User: A phenylalanine on one helix of my target, an SprT-like domain-containing protein from Nostocales, is ringed by side chains from a nanobody.

The target is: MEDWQVFCTQWQQRLKLQDWDVNVKIVSLREMGESLSGSVTYNIGKKIADIKLIKPEDYPCDSMRPQDMEETLVHELLHLHFAPLGIENDTPEQLAEEQAINALAKALIQFKRSTTPMENFPEG

The starting nanobody is: QLQLVESGGGLVQAGGSMRLSCAASRNIFLTLSGWHRQAPGKQRELVAKILLDLTEYADSVKGRFTISRDNTKNTVYLQMNSLKVEDTAVYYCAAYDFDTGRFYWGQGTQVTVSS

The predicted pose of the binder on its target:
């Protein structure tokens, strides 16, 4: 069994989030309370956060989109960088933030695993 | 709008070293940054890229070039050691901004390696 608290500490160092006290807990879908792969709750002033990841046996049996616990962990940690913006739910700003976090988490995981192709950057 | 300005290029003897700098107009902490080069008559090629502490290099420069960055100065560096004549090119800094989904390029800096 992987030690997800250790993985979290390592990712905090990479993401420059070492000043946050982050606890990682593997939970059942019932304990999560929603159909989410992960969640984070935090206190910006104290720099404390609790991350929940659903356990592997609770993942949906949908093979079209593989579940990636490490990517989910990175996704939740990235929310801590955006937390001071105080973006409200159900706004275009929240959607943009989620899309940026999704893209960044995917890129970081692919880059760490050496699966990101070498690309020529186009002119912008 | 992200602006990138390269500096540090010039003339260097084969076997020598040189460091290129790329100053960004704003924070680049969560950007995918990199260096490309284009030799006369050749296609532009990726040399190195960096995202946080993760780095990748073209095979032709592995072990000789090191990409790094200083987030407090919004600057990306390319340390080039053991330079060869075939490293002669215009070197371009590039960055991909995940918020906009766009790539941004500098104007380039000439590196000339003489034998």
């Amino acid at each position: 069994m992987e030690d997800w608290q250790v993985f979290c500490t390592q990712w905090q160092q990479r993401l420059k989030l070492q000043d946050w006290d982050v606890n990682v807990k593997i939970v059942s879908l019932r304990e999560m309370g929603e159909s989410l792969s992960g969640s984070v709750t935090y206190n910006i002033g104290k720099k404390i956060a609790d991350i929940k990841l659903i356990k592997p046996e609770d993942y949906p049996c949908d093979s079209m989109r593989p579940q990636d616990m490490e990517e989910t962990l990175v996704h939740e940690l990235l929310h801590l960088h955006f937390a001071p913006l105080g973006i409200e739910n159900d706004t275009p700003e929240q959607l943009a933030e989620e899309q940026a976090i999704n893209a960044l988490a995917k890129a970081l995981i692919q880059f760490k695993r050496s699966t990101t192709p070498m690309e020529n950057f186009p002119e912008g | 709008q992200l602006q990138l300005v390269e500096s540090g290029g010039g003339l260097v003897q084969a076997g020598g070293s040189m460091r290129l700098s790329c100053a960004a107009s704003r924070n680049i902490f969560l950007t995918l940054s990199g260096w490309h080069r284009q030799a006369p008559g050749k296609q532009r090629e990726l040399v190195a890229k960096i995202l946080l502490d993760l780095t990748e290099y073209a095979d032709s420069v592995k072990g000789r070039f090191t990409i790094s960055r200083d987030n407090t100065k919004n600057t990306v560096y390319l340390q080039m050691n053991s330079l060869k004549v075939e490293d002669t090119a215009v070197y371009y800094c590039a960055a991909y901004d995940f918020d906009t989904g766009r790539f941004y390029w500098g104007q380039g800096t000439q590196v000339t390696v003489s034998s």

What holds them together?

Model: That residue is target Phe111, numbering each chain sequentially. Binder Leu32, Lys49, Leu51, Leu54 and Glu56 surround it. Other binder side chains cover the target's hydrophobic Leu104, Ala107 and Leu108 and reach its basic Arg14 and Lys16. All structures and binding effects here are computed, not measured, and may be mistaken. Each mutant is compared with the parent, the best design so far.

User: Does p.Phe103Asp confer improved recognition of the target?

Model: No, predicted recognition worsens sharply. Binder Phe103, in CDR3, only grazes target Glu119, and the mutant has no reliable pose. A carboxylate may be unwelcome beside the target's acidic tail.

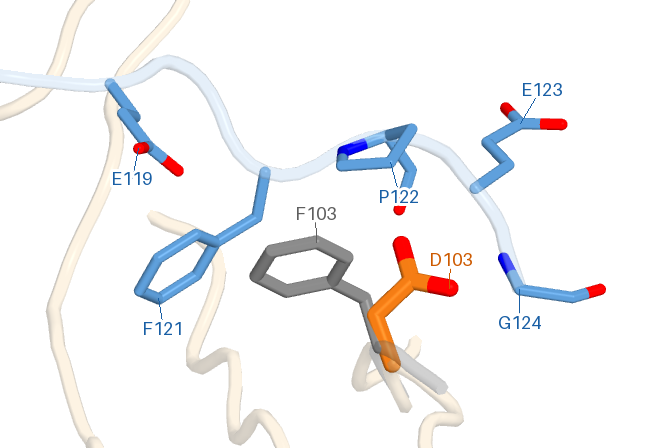
Binder p.Phe103Asp overlaid on the parent's pose near target Glu119, Phe121 and Glu123, with the old side chain gray, the new orange and target residues blue. Only one of the repeated predictions is pictured each time, with dashes for its possible hydrogen bonds; the description keeps to bonds found in a majority of the models.

User: Could p.Gly34Ala cost the binder some of its grip?

Model: Yes, the modelled grip loosens. Gly34 in CDR1 has no stable target contact, and the mutant cannot be placed confidently, so contacts don't explain the loss. Perhaps the nanobody needs glycine's small size or flexibility here.

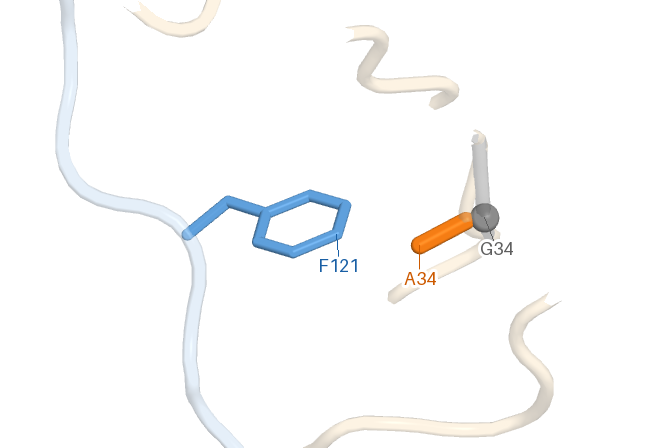
Binder p.Gly34Ala overlaid on the parent's pose near target Phe121.

User: Determine whether binding rises after p.Phe29Ser.

Model: No, predicted binding falls steeply. Phe29 in CDR1 rests against target Lys16 and His81, while the serine mutant finds no dependable pose. A small polar group probably cannot replace the ring's broad packing surface.

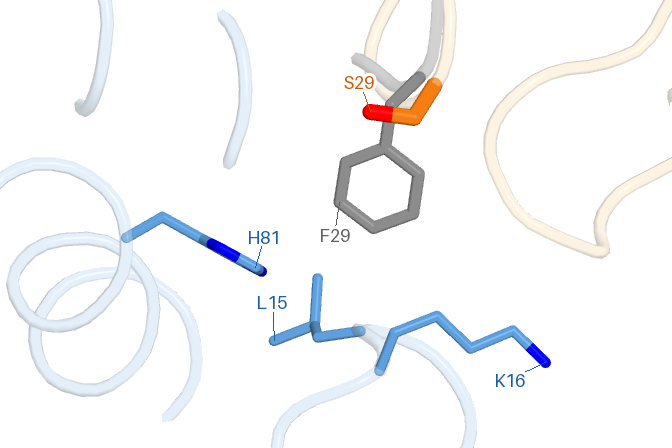
Binder p.Phe29Ser overlaid on the parent's pose near target Lys16 and His81.

User: Real talk, is p.Asp53Glu bad news for binding?

Model: Yes, binding is expected to suffer. Asp53 in CDR2 forms a salt bridge with target Arg14, and the mutant's placement is uncertain. Glutamate keeps the charge but adds a methylene, which may spoil the pairing in this parent.

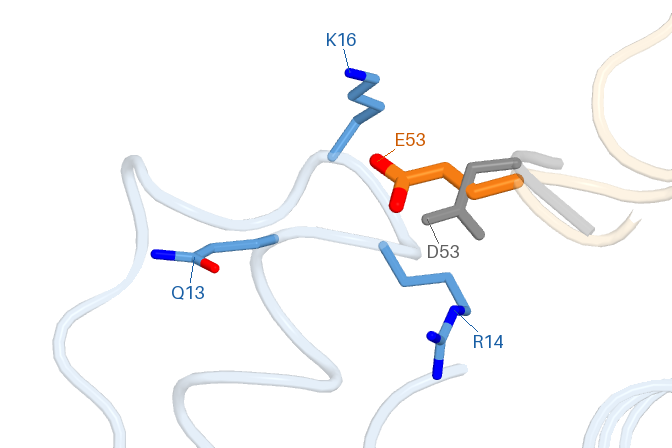
Binder p.Asp53Glu overlaid on the parent's pose near target Arg14 and Lys16.

User: Is binding worse or better with p.Phe29Tyr?

Model: Worse, by prediction, though less so than with serine. No trustworthy pose shows whether the ring still meets target Lys16 and His81. Both results suggest that this spot prefers a ring without a hydroxyl.

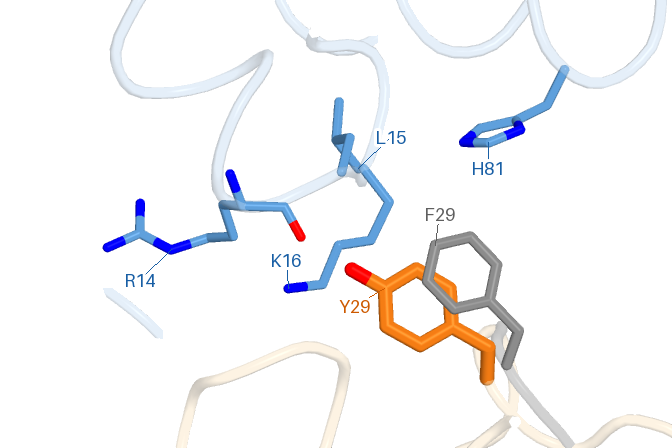
Binder p.Phe29Tyr overlaid on the parent's pose near target Lys16 and His81.

User: Is the p.Glu56Tyr mutant worse at binding than the parent?

Model: Yes, it is predicted to be worse. Glu56 in CDR2 lies against target Phe111, and the mutant has no settled pose. Two rings can stack in principle, but tyrosine may be too bulky here.

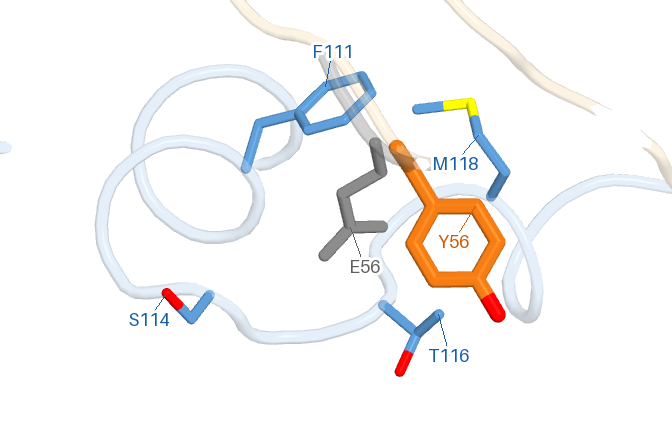
Binder p.Glu56Tyr near target Phe111, Thr116 and Met118.

User: Does p.Gly34Phe with p.Asp53Leu improve recognition?

Model: No, computed recognition worsens, and the pose becomes uncertain. Leucine cannot keep the salt bridge to target Arg14, and a ring at binder position 34 may crowd its neighbours. Either could be responsible.

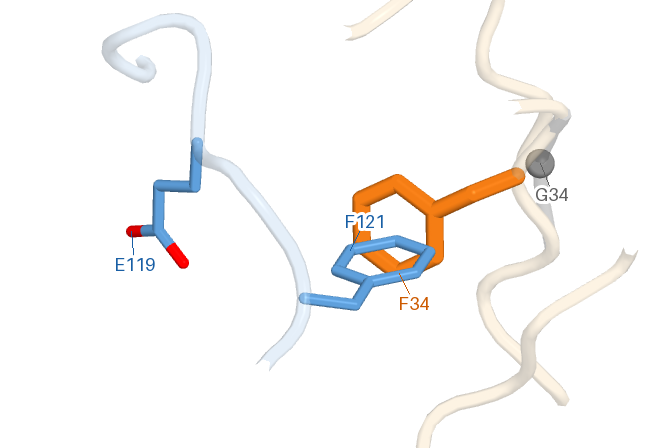
Binder p.Gly34Phe overlaid on the parent's pose near target Glu119 and Phe121.

User: Could p.Ser33Met cost the binder some grip?

Model: No, the predicted grip tightens greatly, and this mutant becomes the parent. Ser33 in CDR1 has no lasting target contact, and methionine only brushes Phe121 in the target's tail, too little to explain the gain. Binder Leu32, Tyr96 and Phe103 also meet that ring in this model, so the longer, nonpolar side chain may help organize a surface for it.

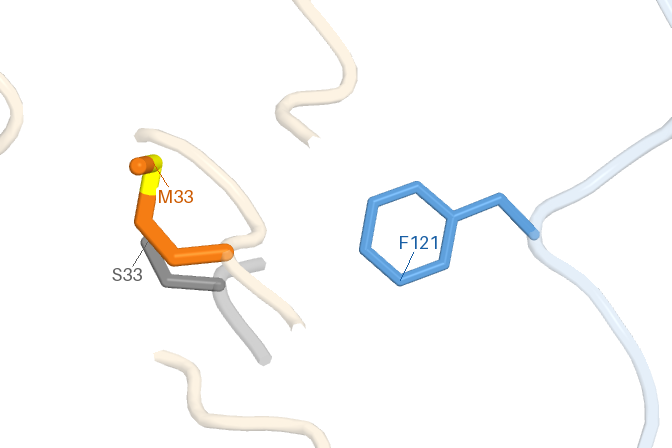
Binder p.Ser33Met near target Phe121.

User: Determine whether binding rises after p.Leu32Ser, p.Leu51Ser and p.Leu52Lys.

Model: No, computed binding falls a long way. In the parent, CDR1's Leu32 touches target Phe111 and Phe121. In CDR2, Leu51 covers target Ala107, Leu108 and Phe111, while Leu52 meets target Arg14, Leu15 and Leu108. The mutant has no reliable pose, probably because polar side chains dismantle this hydrophobic patch, though their separate effects are unknown.

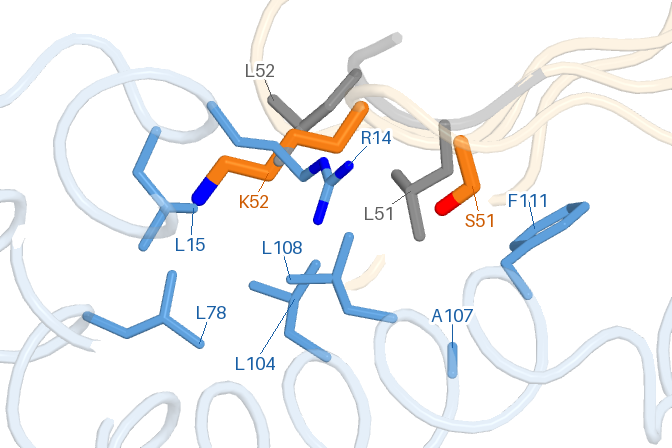
Binder p.Leu52Lys and p.Leu51Ser overlaid on the parent's pose near target Arg14, Leu108 and Phe111.

User: Are p.Phe29Tyr and p.Phe103Val together bad news for binding?

Model: Yes, predicted binding suffers badly, with no clear pose. Binder Phe29 normally meets target Lys16 and His81, and this parent's Phe103 lies on target Phe121 and Pro122. The tyrosine alone hurts the starting design less, so valine's shorter reach may add to the damage.

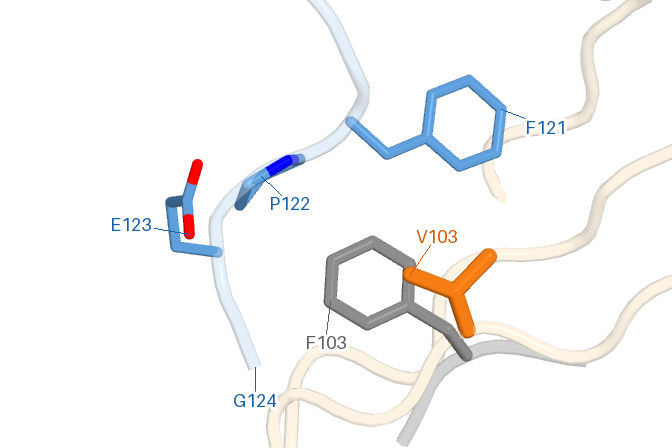
Binder p.Phe103Val overlaid on the parent's pose near target Phe121 and Pro122.

User: Is binding worse or better with p.Asp53Tyr plus p.Asp99Glu?

Model: Worse, in the prediction. Binder position 53 trades its salt bridge with target Arg14 for packing against Leu15 and Lys16, and CDR3's position 99 loses a faint touch on target Ala100. The pose shifts: binder Leu32 leaves target Phe121 for Thr116 and Met118, and binder Phe29 loses both its partners. Those losses may outweigh the new packing.

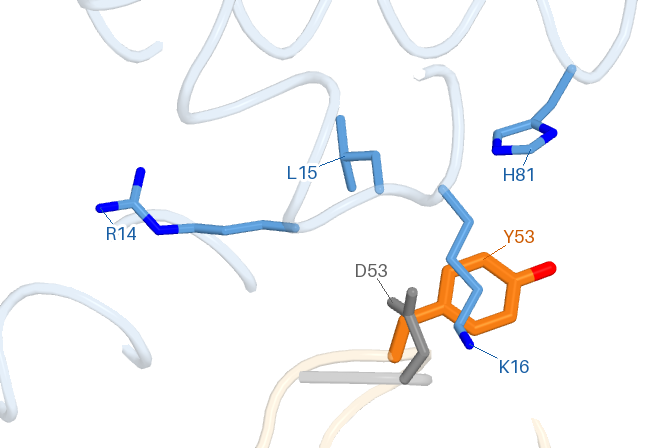
Binder p.Asp53Tyr near target Arg14, Leu15 and Lys16, with the parent overlaid on the new pose.

User: Is the mutant with p.Leu54Asp and p.Tyr57Ala worse at binding than the parent?

Model: Yes, it is modelled as far worse. Leu54 in CDR2 spans target Arg14, Leu108, Phe111 and Lys112, of which aspartate keeps only Phe111. Binder Leu52 and Asp53 also release target Arg14, the aspartate pairing with Lys16 instead. Binder position 57 skims target Met118 either way, so the lost leucine is the likelier cause, though it is not tested alone.

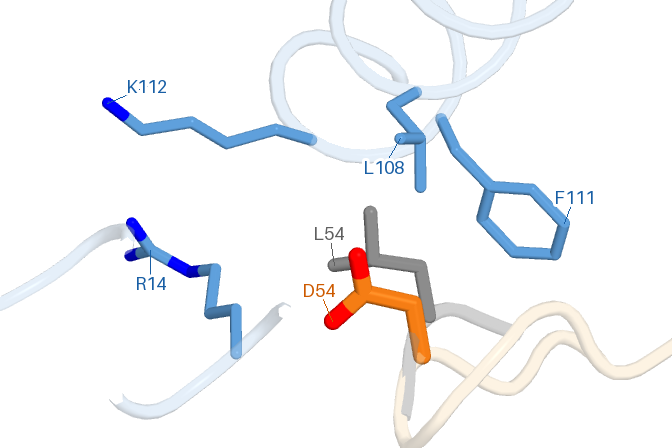
Binder p.Leu54Asp near target Arg14, Leu108, Phe111 and Lys112.

User: Do p.Gly34Val and p.Leu52Arg confer improved recognition?

Model: No, predicted recognition worsens greatly, and no convincing pose emerges. Arginine replaces a leucine that meets target Arg14, Leu15 and Leu108, possibly setting like charges together. Valine adds bulk where glycine just reaches target Phe121. Both may contribute.

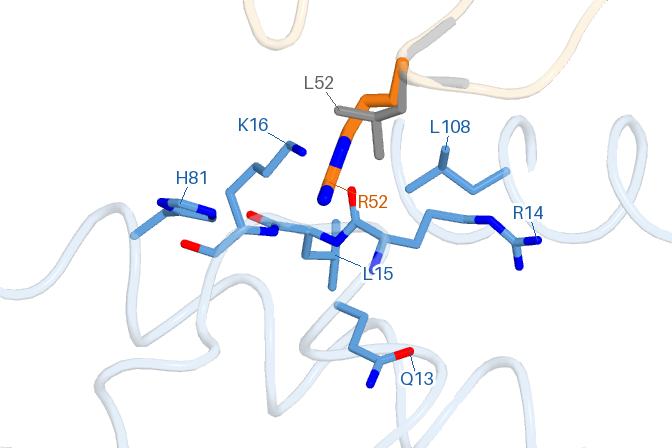
Binder p.Leu52Arg overlaid on the parent's pose near target Arg14, Leu15 and Leu108.

User: Could p.Glu56Asp, p.Tyr96Leu and p.Phe103Asp cost some grip?

Model: Yes, the computed grip loosens drastically, leaving the pose unresolved. In the parent, Glu56 contacts target Phe111 and Met118, while CDR3's Tyr96 and Phe103 both meet target Phe121. Aspartate at binder position 103 is a plausible culprit, given its effect alone, but the others may share the blame.

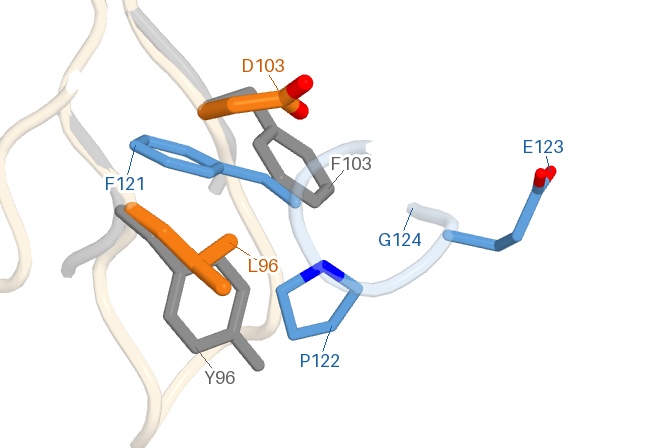
Binder p.Phe103Asp and p.Tyr96Leu overlaid on the parent's pose near target Phe121, Pro122 and Glu123.

User: Determine whether binding rises after p.Asp99Arg and p.Phe103Arg.

Model: Yes, predicted binding rises, and both join Met33 in the parent. Binder Arg99 lies against target Phe82, whereas aspartate only grazes Ala100. Binder Arg103 gives up target Pro122 but keeps Phe121 and forms a salt bridge with Glu123. Elsewhere, binder Lys49 gains a hydrogen bond to the backbone of target Glu119. Arginine's combination of reach and positive charge may help, but neither substitution can be credited alone.

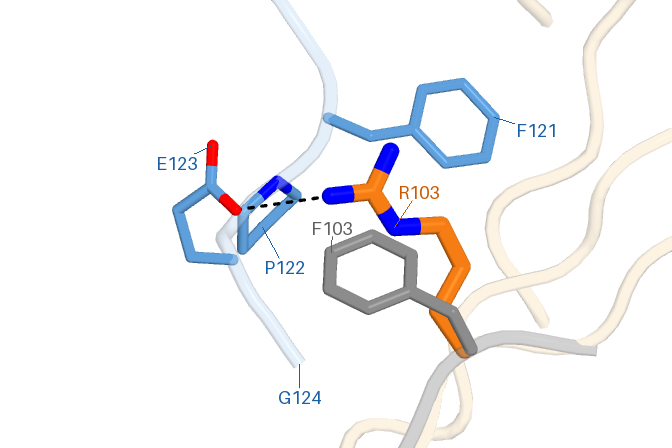
Binder p.Phe103Arg near target Phe121, Pro122 and Glu123.

User: Real talk, are p.Phe98Leu, p.Gly101Leu and p.Arg103Trp bad news?

Model: Yes, modelled binding suffers heavily, and the placement is unreliable. In the parent's CDR3, Phe98 covers target Ala103, Leu104 and Ala107, Gly101 skims target Glu123 and Gly124, and Arg103 pairs with target Glu123. Reduced helix coverage, crowding at the tail and the lost salt bridge could all matter.

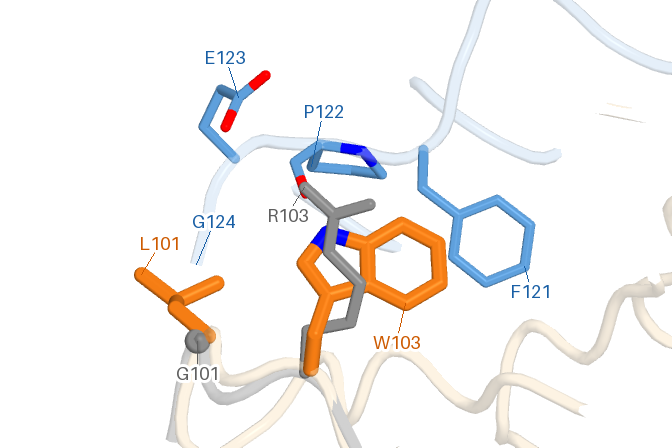
Binder p.Arg103Trp and p.Gly101Leu overlaid on the parent's pose near target Phe121, Glu123 and Gly124.

User: Is binding worse or better with p.Thr31Ile?

Model: Neither; predicted binding is about unchanged, so the parent keeps threonine. Neither side chain at this CDR1 position holds a steady target contact. Binder Leu30 picks up target Leu78, with no evident benefit.

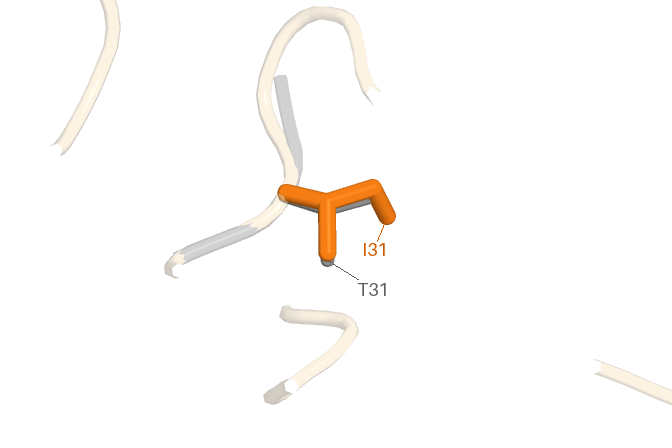
Binder p.Thr31Ile, with no target residue close enough to draw.

User: Is the mutant with p.Asp53Glu, p.Tyr96Leu and p.Arg103Tyr worse at binding than the parent?

Model: No, it is predicted to be better, and all three are kept. Binder Glu53 pairs with target Lys16 in place of Arg14. Binder Leu96 only brushes target Phe121, where tyrosine covers both Phe121 and Pro122. Binder Tyr103 now covers that pair, without arginine's salt bridge.

In the framework, His36 gains a hydrogen bond to the backbone of target Phe121, and the backbone of binder Arg44 bonds to target Asn120, while binder Lys49 loses its bond to target Glu119. A better seated tail may explain the gain. Since p.Asp53Glu alone hurts the starting design, it either depends on context or is offset by the others.

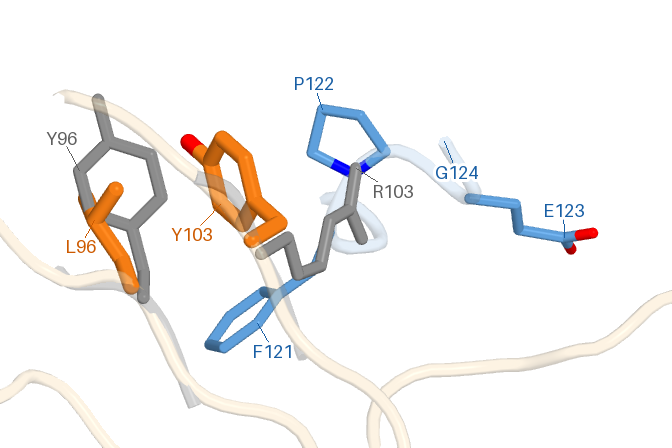
Binder p.Arg103Tyr and p.Tyr96Leu near target Phe121, Pro122 and Glu123.

User: Which design comes out best overall?

Model: That last mutant, which is predicted to bind far better than the start and has a confidently modelled interface. It carries p.Ser33Met, p.Asp53Glu, p.Tyr96Leu, p.Asp99Arg and p.Phe103Tyr.

Its sequence is: QLQLVESGGGLVQAGGSMRLSCAASRNIFLTLMGWHRQAPGKQRELVAKILLELTEYADSVKGRFTISRDNTKNTVYLQMNSLKVEDTAVYYCAALDFRTGRYYWGQGTQVTVSS

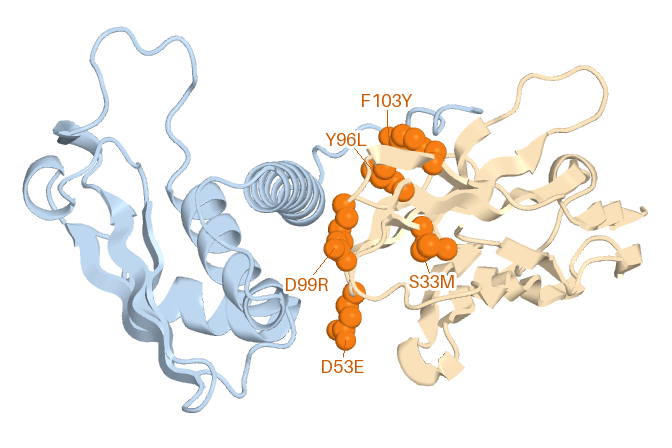
The final complex, with the target pale blue, the binder pale orange and side chains that differ from the start as orange spheres.

User: What does this target want from a binder?

Model: The predictions favor hydrophobic cover for the target helix bearing Leu104, Ala107, Leu108 and Phe111, supplied by binder leucines at 30, 32, 51, 52 and 54 and by Phe98. Around it, they favor binder Phe29 against target Lys16 and His81, binder Glu56 beside target Phe111, and an acid at binder position 53 to pair with target Arg14 or Lys16. Binder Arg99 adds packing against target Phe82.

They also favor a seat for the tail's Phe121 and Pro122, built from binder position 103 and framework His36, Leu46 and Trp105. Phenylalanine, arginine and tyrosine at 103 can each meet that target ring, with tyrosine in the best combination. Methionine at binder position 33 is the only single substitution with a predicted gain, and may act indirectly.

The predictions argue against aspartate at binder position 103, serine or tyrosine at 29, tyrosine at 56, and enlarging Gly34. Judging from combined substitutions, they also disfavor polar or charged replacements for the leucines at 32, 51, 52 and 54.